# Designing an antibody against ribosomal protein uL29

How can an antibody grip a mostly helical surface where acidic, basic and hydrophobic side chains lie side by side? Burying the hydrophobic patches risks stripping water from neighbouring charges. That is the problem posed by large ribosomal subunit protein uL29 from a Bacteroidota bacterium.

Target sequence: MKAEELRAYTMHELHQLLHQKRKELAELRYKNAQSPLSQAPSAIPALKKTIARILTVLNEKRHERS

Starting antibody Fv: VH: QVQLQESGPGLVKPSETLSLTCTVSGYSNFVIYRWGWIRQPPGKGLEWIGSISFFGTASYNPSLKTRVTISVDTSKNQFSLKLSSVTAADTAVYYCARNLDPDYTPNDDPEYGFDIWGQGTMVTVSS VL: QSALTQPPSASGSPGQSVTISCTGTSSDILLGLDVSWYQQHPGKAPKLMIYEVSKRPSGVPDRFSGSKSGNTASLTVSGLQAEDEADYYCSSRLRGFRYVFGGGTKLTVL

Backbone model:
């Protein structure tokens, strides 16, 4: 999800999304460790980038509030 | 070649639960896609019902949300639709379809279209 | 009611161009940056023709083109052929990975 799309979300929605994406990353790593998934080598880095974008937008919105 | 096939009962009685399964065959990157249900009443337009990720995270059409459950069984390459308390208004062709989940795409070039569809299965709600 | 509005019908003669519009009717549609278009022949599943406003999947002829201006997206079919006679649906993605389809447009080739 691009940062532009994430900026349309509220801080509350972004925190919910962040929590959900962190749970998904943990589950993807766990499933891949039990039985390697062919998509994991590309999907794990992509999901980490998505999490980083969420954190960036959350930080932007915190600065806007102050 | 990835293929999607709907299966389930074609006739459902009013007030009961409509239950369909979509089976995904061929080489599929199941993790990077969302799996959707779309319906079409006879002679009418397409209506998105909902979709689900590999991780079981579902999104639903707000008009159906109280009656719909979508689930995924990644060990069987299947995802399912349950629609409760059906009426004649739920009579439609039901399609399963795939679209890319941009959260798992390594590039910033998202592809949001439903690129692969099942053949569709007619479900009639009748006494 | 759909949050995307399409004309119920459109027509053109072979070799001409036809444009089908898709207009967002709520603020949620203005957040949907991606518009896709589907072609559906009678008794068949929809086929993706355009995604991300103007991009074509592999195998879709370049006589199908898409554009957007304001809250209106357009599908243009140039060099109209008899096989283009079908129903056409626009779709947009909303927040929370929700989707909406337009009401559909029946394209008749005269």
């Amino acid at each position: 999800m691009k940062a532009e799309e994430l900026r349309a979300y509220t801080m509350h929605e972004l925190h919910q999304l962040l929590h959900q994406k962190r749970k998904e990353l943990a589950e993807l790593r766990y499933k891949n460790a039990q039985s390697p998934l062919s998509q994991a080598p590309s999907a794990i880095p992509a999901l980490k980038k998505t999490i980083a974008r969420i954190l960036t937008v959350l930080n932007e919105k915190r600065h806007e509030r102050s | 070649q990835v293929q999607l096939q709907e299966s389930g009962p074609g006739l459902v009685k009013p007030s009961e639960t409509l239950s369909l399964t979509c089976t995904v065959s061929g080489y599929s990157n199941f993790v990077i896609y969302r799996w959707g249900w779309i319906r079409q009443p006879p002679g009418k337009g397409l209506e998105w019902i909902g979709s689900i990720s590999f991780f079981g995270t579902a999104s639903y059409n707000p008009s159906l949300k109280t009656r719909v459950t979508i689930s995924v069984d990644t060990s069987k390459n299947q995802f399912s639709l349950k629609l409760s308390s059906v009426t004649a208004a739920d009579t439609a062709v039901y399609y399963c379809a795939r679209n890319l989940d941009p959260d798992y795409t390594p590039n910033d070039d998202p592809e949001y279209g439903f690129d692969i569809w099942g053949q569709g299965t007619m479900v009639t709600v009748s006494s | 009611q759909s949050a995307l509005t399409q004309p119920p019908s459109a027509s053109g003669s072979p070799g001409q161009s036809v444009t089908i519009s898709c207009t967002g009717t709520s603020s949620d549609i203005l957040l949907g940056l991606d518009v896709s278009w589907y072609q559906q022949h009678p008794g068949k599943a929809p086929k993706l023709m355009i995604y991300e406003v103007s991009k074509r999947p592999s195998g879709v002829p370049d006589r199908f083109s898409g554009s957007k201006s304001g809250n209106t997206a357009s599908l243009t079919v140039s060099g109209l052929q008899a096989e283009d006679e079908a129903d056409y649906y626009c779709s947009s993605r909303l927040r929370g990975f929700r989707y909406v389809f337009g009401g559909g447009t029946k394209l008749t080739v005269l």

None of these antibodies has been made or assayed; structures and outcomes alike are computed. Numbering is sequential along each chain. Antibody residues are marked heavy or light, and unmarked residues belong to the target. Each design is built from and compared with the template, the best design so far.

## Heavy F55D + light F97L

What happens when two phenylalanines give up their rings?

Result: The pair is predicted to destabilize the complex greatly. In the template, heavy F55 rests against E24, E27 and L28, and light F97 against M1. The variant cannot be placed reliably, though an aspartate beside two glutamates would plausibly be repelled.

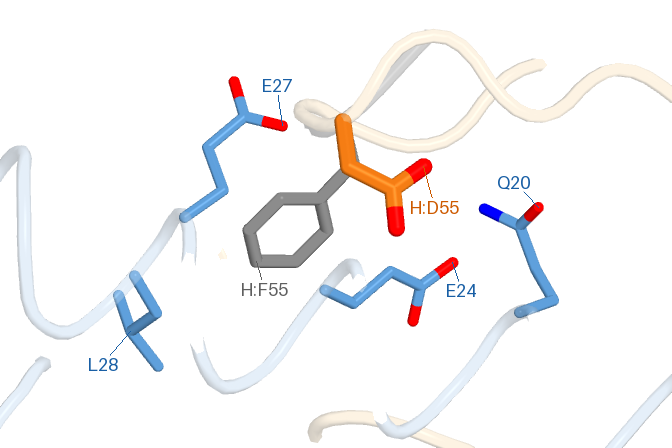
Heavy F55D overlaid on the template's pose near E24, E27 and L28, with the old side chain gray, the new orange and target residues blue. In every panel, a dashed line is a polar contact in that particular model; only those that persist from model to model count as bonds in the text.

## Heavy N107D + light G96M

What do an added charge and a methionine bring?

Result: They are predicted to stabilize the complex, and both enter the template. Heavy 107, previously unengaged, forms salt bridges with K49 and R53. Light M96 keeps glycine's backbone hydrogen bond to Y9 and adds packing against Y9, E13 and Q16, probably burying surface that glycine leaves open.

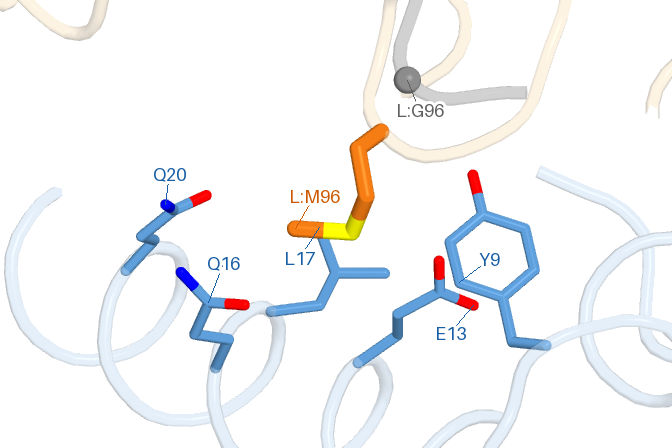
Light G96M with Y9, E13 and Q16.

## Heavy T57Y + heavy D103Y

How do tyrosines compare with two small polar residues?

Result: This design is predicted to destabilize the complex. Heavy 57 trades its E24 hydrogen bond for packing against Q20 and E24. Heavy Y103 touches M1, L17 and K21 but lacks the K21 salt bridge. The packing apparently fails to repay the polar losses.

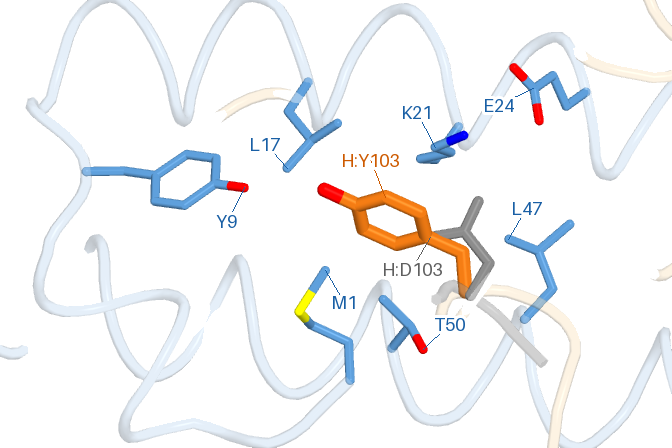
Heavy D103Y with M1, L17 and K21.

## Heavy D107E + light F97A

What if an acid lengthens while a ring disappears?

Result: Predicted stability barely moves, so the template stays. Heavy E107 keeps the R53 bridge and touches K2 but loses K49. Light A97 gives up M1, L17 and K21, suggesting that the ring's contacts are dispensable.

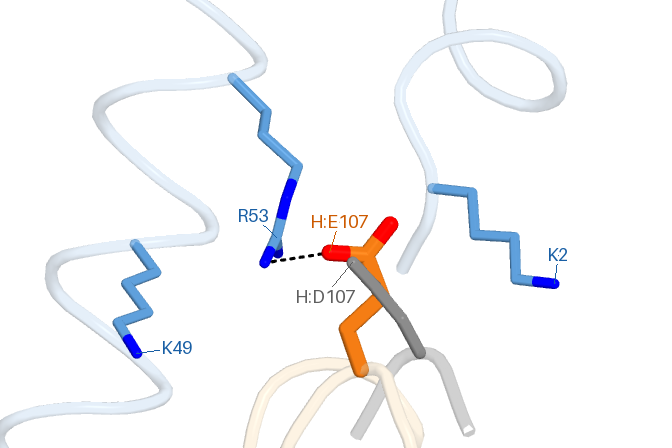
Heavy D107E with K2, K49 and R53.

## Heavy T57K + heavy P102Y

How does the site receive two larger side chains?

Result: They are predicted to destabilize the complex. Heavy K57 lies against Q20, losing the E24 hydrogen bond without gaining a salt bridge. Heavy Y102 only grazes M1, where proline makes a backbone hydrogen bond. Either loss could matter.

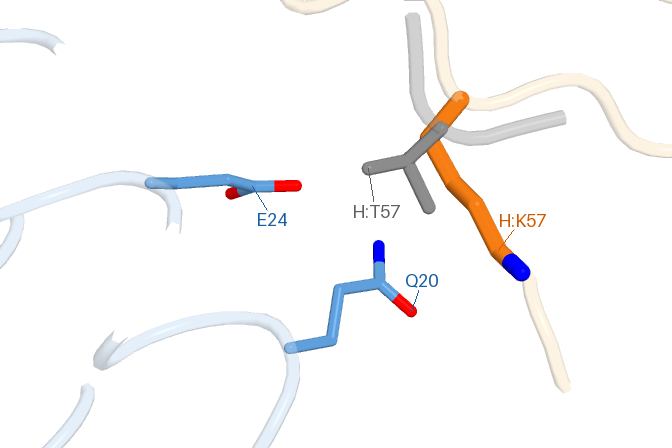
Heavy T57K with Q20 and E24.

## Heavy S53R + heavy D107E

What if the glutamate accompanies a new arginine?

Result: The combination is predicted to destabilize the complex. Heavy R53 forms a salt bridge with E24, which serine hardly reaches, but also approaches positively charged K21. Heavy E107 loses both bridges. Since that glutamate is tolerated earlier, the arginine seems the likelier cause.

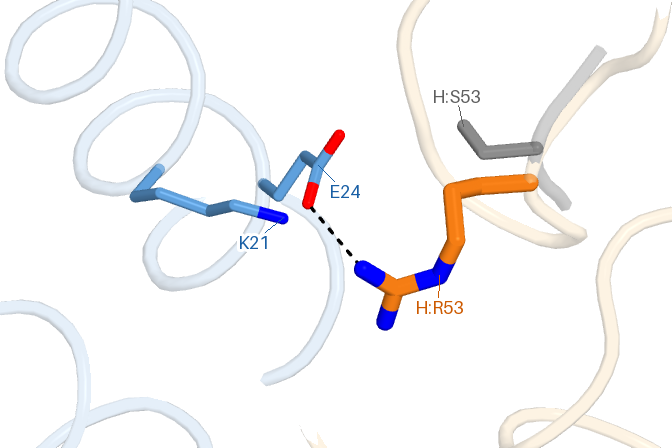
Heavy S53R with K21 and E24.

## Heavy V31P + light F97Y

Do a proline and an extra hydroxyl matter?

Result: The complex is predicted to be about as stable. Heavy 31 shifts from Q39 to L28, while light Y97 keeps M1 and L17 but leaves K21. Gains and losses may cancel.

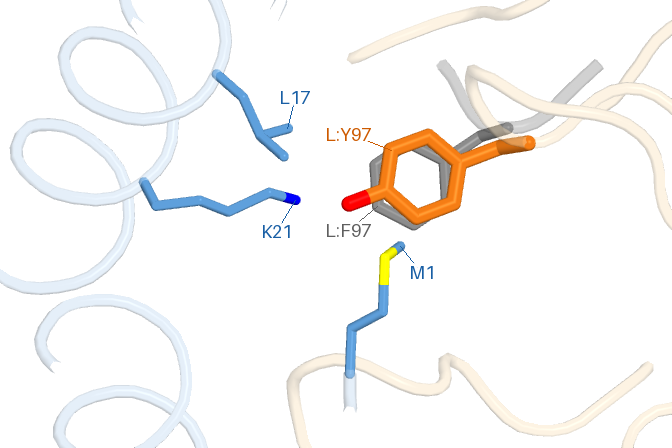
Light F97Y with M1, L17 and K21.

## Heavy I32N + light R95W

What follows when one position turns polar and another aromatic?

Result: These mutations are predicted to destabilize the complex severely. Heavy N32 stays against Q39 and adds a hydrogen bond. Light W95 leaves Y9 and E13 for E5, and the lost E13 salt bridge is a plausible cost.

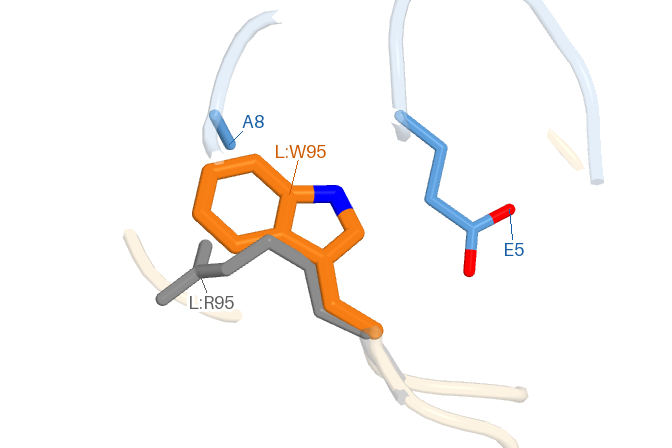
Light R95W with E5 and A8, the template overlaid on the new pose.

## Heavy D107N + light P57A

What does restoring the asparagine do, alongside a proline replacement?

Result: Predicted stability is essentially unchanged. Heavy N107 loses the K49 and R53 bridges, and light 57 has no steady contact either way. The bridges thus seem to add little, pointing to light G96M as the likelier source of the earlier gain.

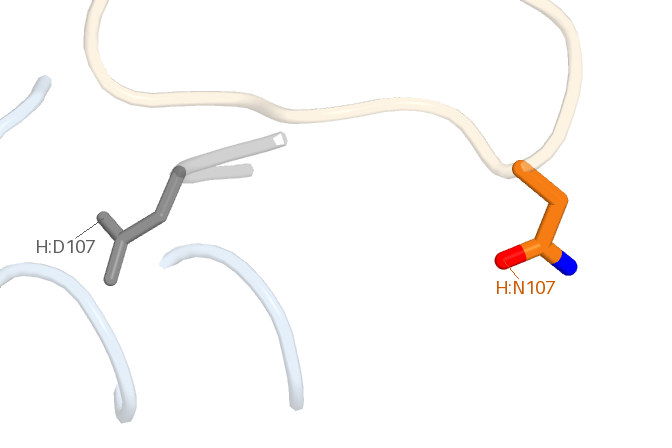
Heavy D107N, the template overlaid on the new pose, with no target residue near enough to draw.

## Heavy I32M + heavy F54G

How do two more flexible residues fare?

Result: They are predicted to destabilize the complex. Heavy M32 still meets Q39, but heavy G54 loses the ring's packing against K31, and heavy V31 releases Q39. Uncovering the lysine's hydrocarbon stem may contribute.

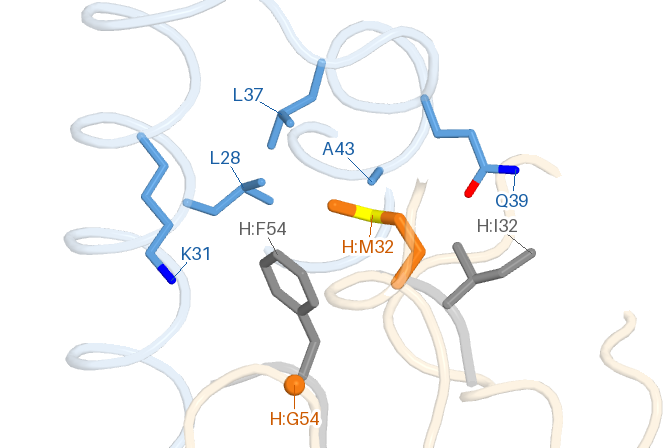
Heavy I32M + heavy F54G with K31, L37 and Q39.

## Heavy N29D + heavy D103Q

What if a negative charge moves between loops?

Result: Little change in stability is predicted. Heavy D29 keeps a hydrogen bond to Q39 and adds one to S38. Heavy Q103 replaces the K21 salt bridge with hydrogen bonds to K21 and E24; relief from repulsion by E24 may offset the loss.

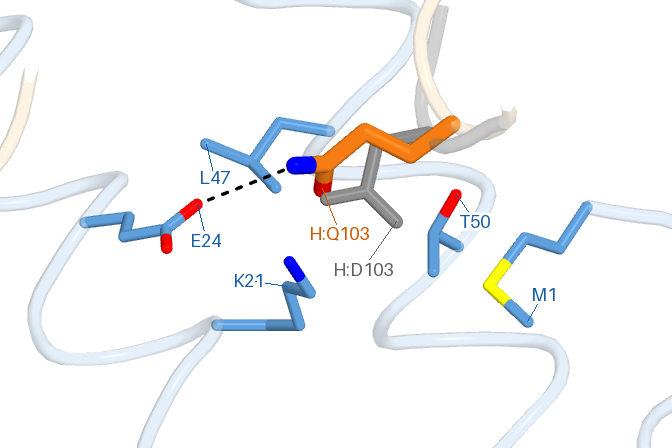
Heavy D103Q with K21 and E24.

## Light R93H + light R95W

Can aromatic rings stand in for two arginines?

Result: The exchange is predicted to destabilize the complex sharply. Light H93 reduces the E5 salt bridge to a hydrogen bond, and light W95 keeps Y9 but loses E13. This acidic patch appears to prefer positive partners.

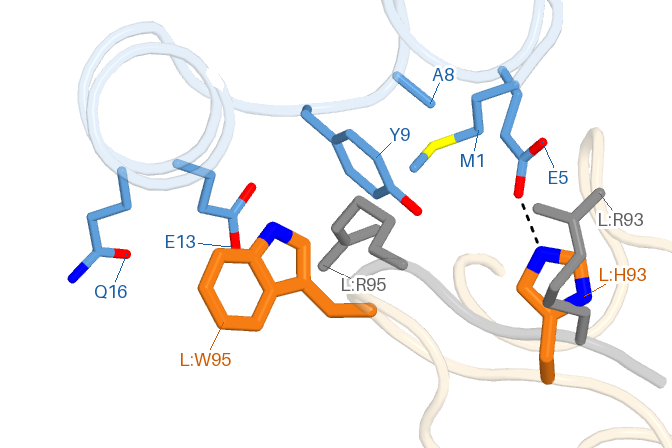
Light R93H + light R95W with E5, Y9 and E13.

## Heavy N29Y + light L94F

What do rings offer at these two positions?

Result: The design is predicted to match the template. Heavy Y29 loses the hydrogen bonds to Q39, which therefore seem inessential. Light L94 only brushes Y9, and its replacement finds no steady partner.

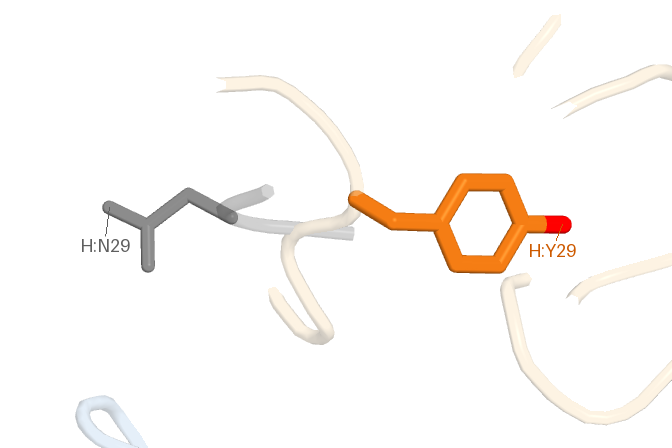
Heavy N29Y, the template overlaid on the new pose, with no target residue within drawing range.

## Heavy N29L + heavy Y104L

How does leucine serve in place of an amide and a phenol?

Result: Predicted stability holds level. Heavy L29 lets go of Q39, while heavy 104 moves from A43 to L47, apparently exchanging one hydrophobic contact for a comparable one.

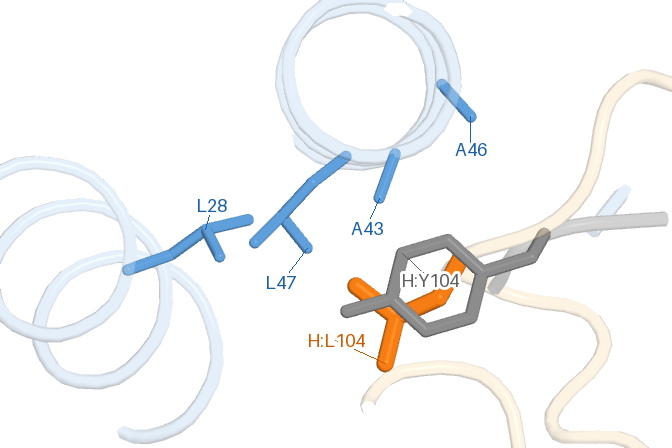
Heavy Y104L with A43 and L47.

## Heavy S53R + heavy F55W

What comes of enlarging two residues in one loop?

Result: Together they are predicted to destabilize the complex. Heavy R53, like serine, scarcely meets E24. Heavy W55 gains K31 and L37 but leaves E24, while heavy F54 loses K31 and heavy T57 its E24 hydrogen bond. The added bulk may displace these neighbours.

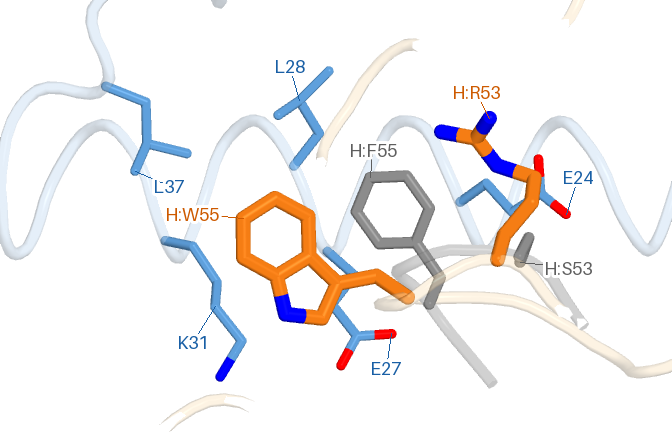
Heavy S53R + heavy F55W with E24, E27, L28, K31 and L37.

## Heavy F30L + light R95Q

What if a ring becomes aliphatic and an arginine neutral?

Result: The changes are predicted to destabilize the complex. Heavy 30 loses its backbone hydrogen bond to Q39. Light Q95 keeps Y9 and bonds to the A8 backbone, which probably cannot replace the lost E13 salt bridge.

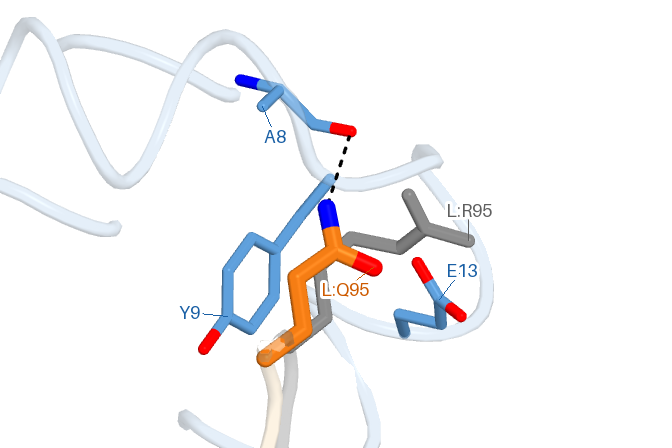
Light R95Q with A8, Y9 and E13.

## Heavy F54R + light R95Q

How does that glutamine fare with an arginine added elsewhere?

Result: This pairing is predicted to destabilize the complex greatly. Light Q95 again loses E13, and heavy R54 replaces packing against K31 with a nearby like charge. Repulsion could explain the steeper drop.

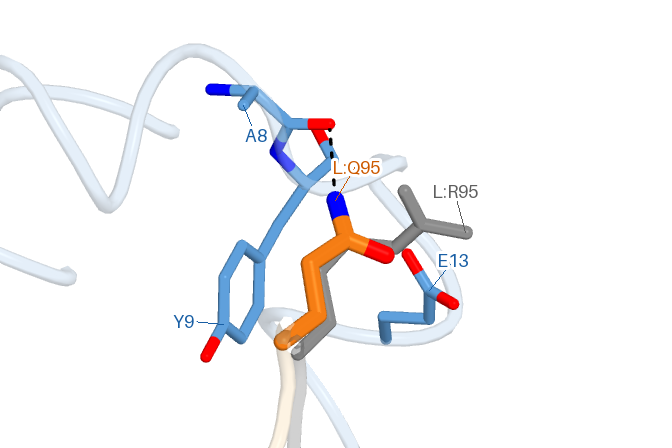
Light R95Q shown with A8, Y9 and E13.

## Heavy V31L + heavy Y104L

What happens when a valine and a tyrosine both become leucine?

Result: The pair is predicted to stabilize the complex and joins the template. Heavy L31 loses a backbone hydrogen bond to Q39 but extends its packing from Q39 to L28 and A43. Heavy L104 keeps A43 and adds L47. Heavy Y104L is neutral alongside heavy N29L, so the gain may come from heavy L31 or from both leucines sharing one hydrophobic patch.

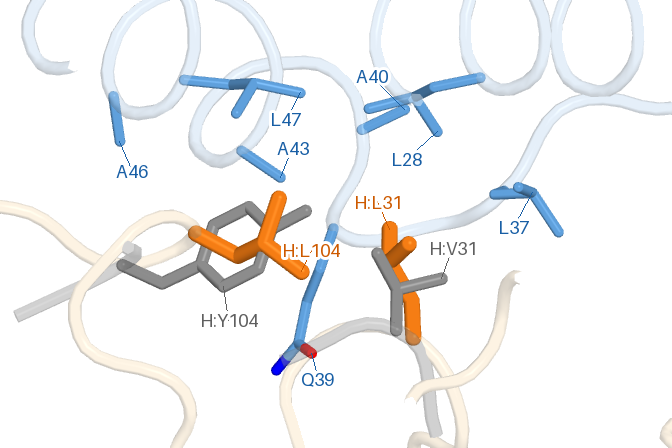
Heavy V31L + heavy Y104L with L28, Q39, A43 and L47.

## What does this target want from a binder?

The best design carries heavy V31L + heavy Y104L + heavy N107D + light G96M and is predicted to form a far more stable complex than the starting antibody.

Final sequence: VH: QVQLQESGPGLVKPSETLSLTCTVSGYSNFLIYRWGWIRQPPGKGLEWIGSISFFGTASYNPSLKTRVTISVDTSKNQFSLKLSSVTAADTAVYYCARNLDPDLTPDDDPEYGFDIWGQGTMVTVSS VL: QSALTQPPSASGSPGQSVTISCTGTSSDILLGLDVSWYQQHPGKAPKLMIYEVSKRPSGVPDRFSGSKSGNTASLTVSGLQAEDEADYYCSSRLRMFRYVFGGGTKLTVL

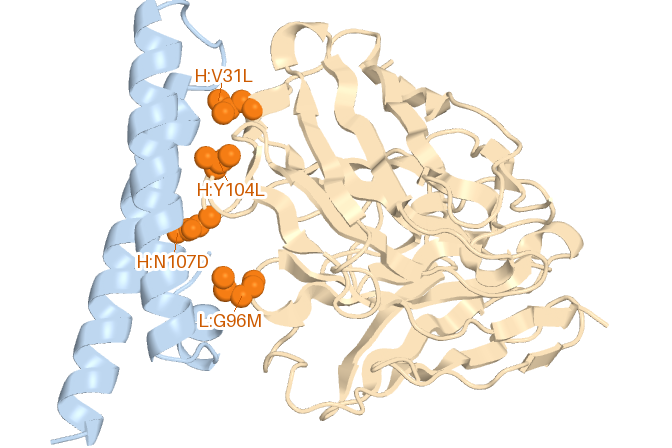
The final complex, with the target pale blue, the antibody pale orange and side chains differing from the start as orange spheres.

The predictions favor aliphatic packing: leucines at heavy 31 and 104 against L28, A43 and L47, and methionine at light 96 against Y9, E13 and Q16. They also favor keeping phenylalanines at heavy 54 and 55 along the stretch from E24 to L37, and arginines at light 93 and 95 opposite E5 and E13.

Heavy T57 and heavy P102 supply hydrogen bonds that appear worth preserving, and heavy 103 seems to need a polar partner for K21. Heavy 29, heavy 107 and light 97 look more forgiving despite their contacts.

Because every mutation comes paired, these preferences are inferences. The predictions argue against placing like charges beside E24, E27, K21 or K31, crowding heavy 53 or 57, and removing the positive charge at light 95.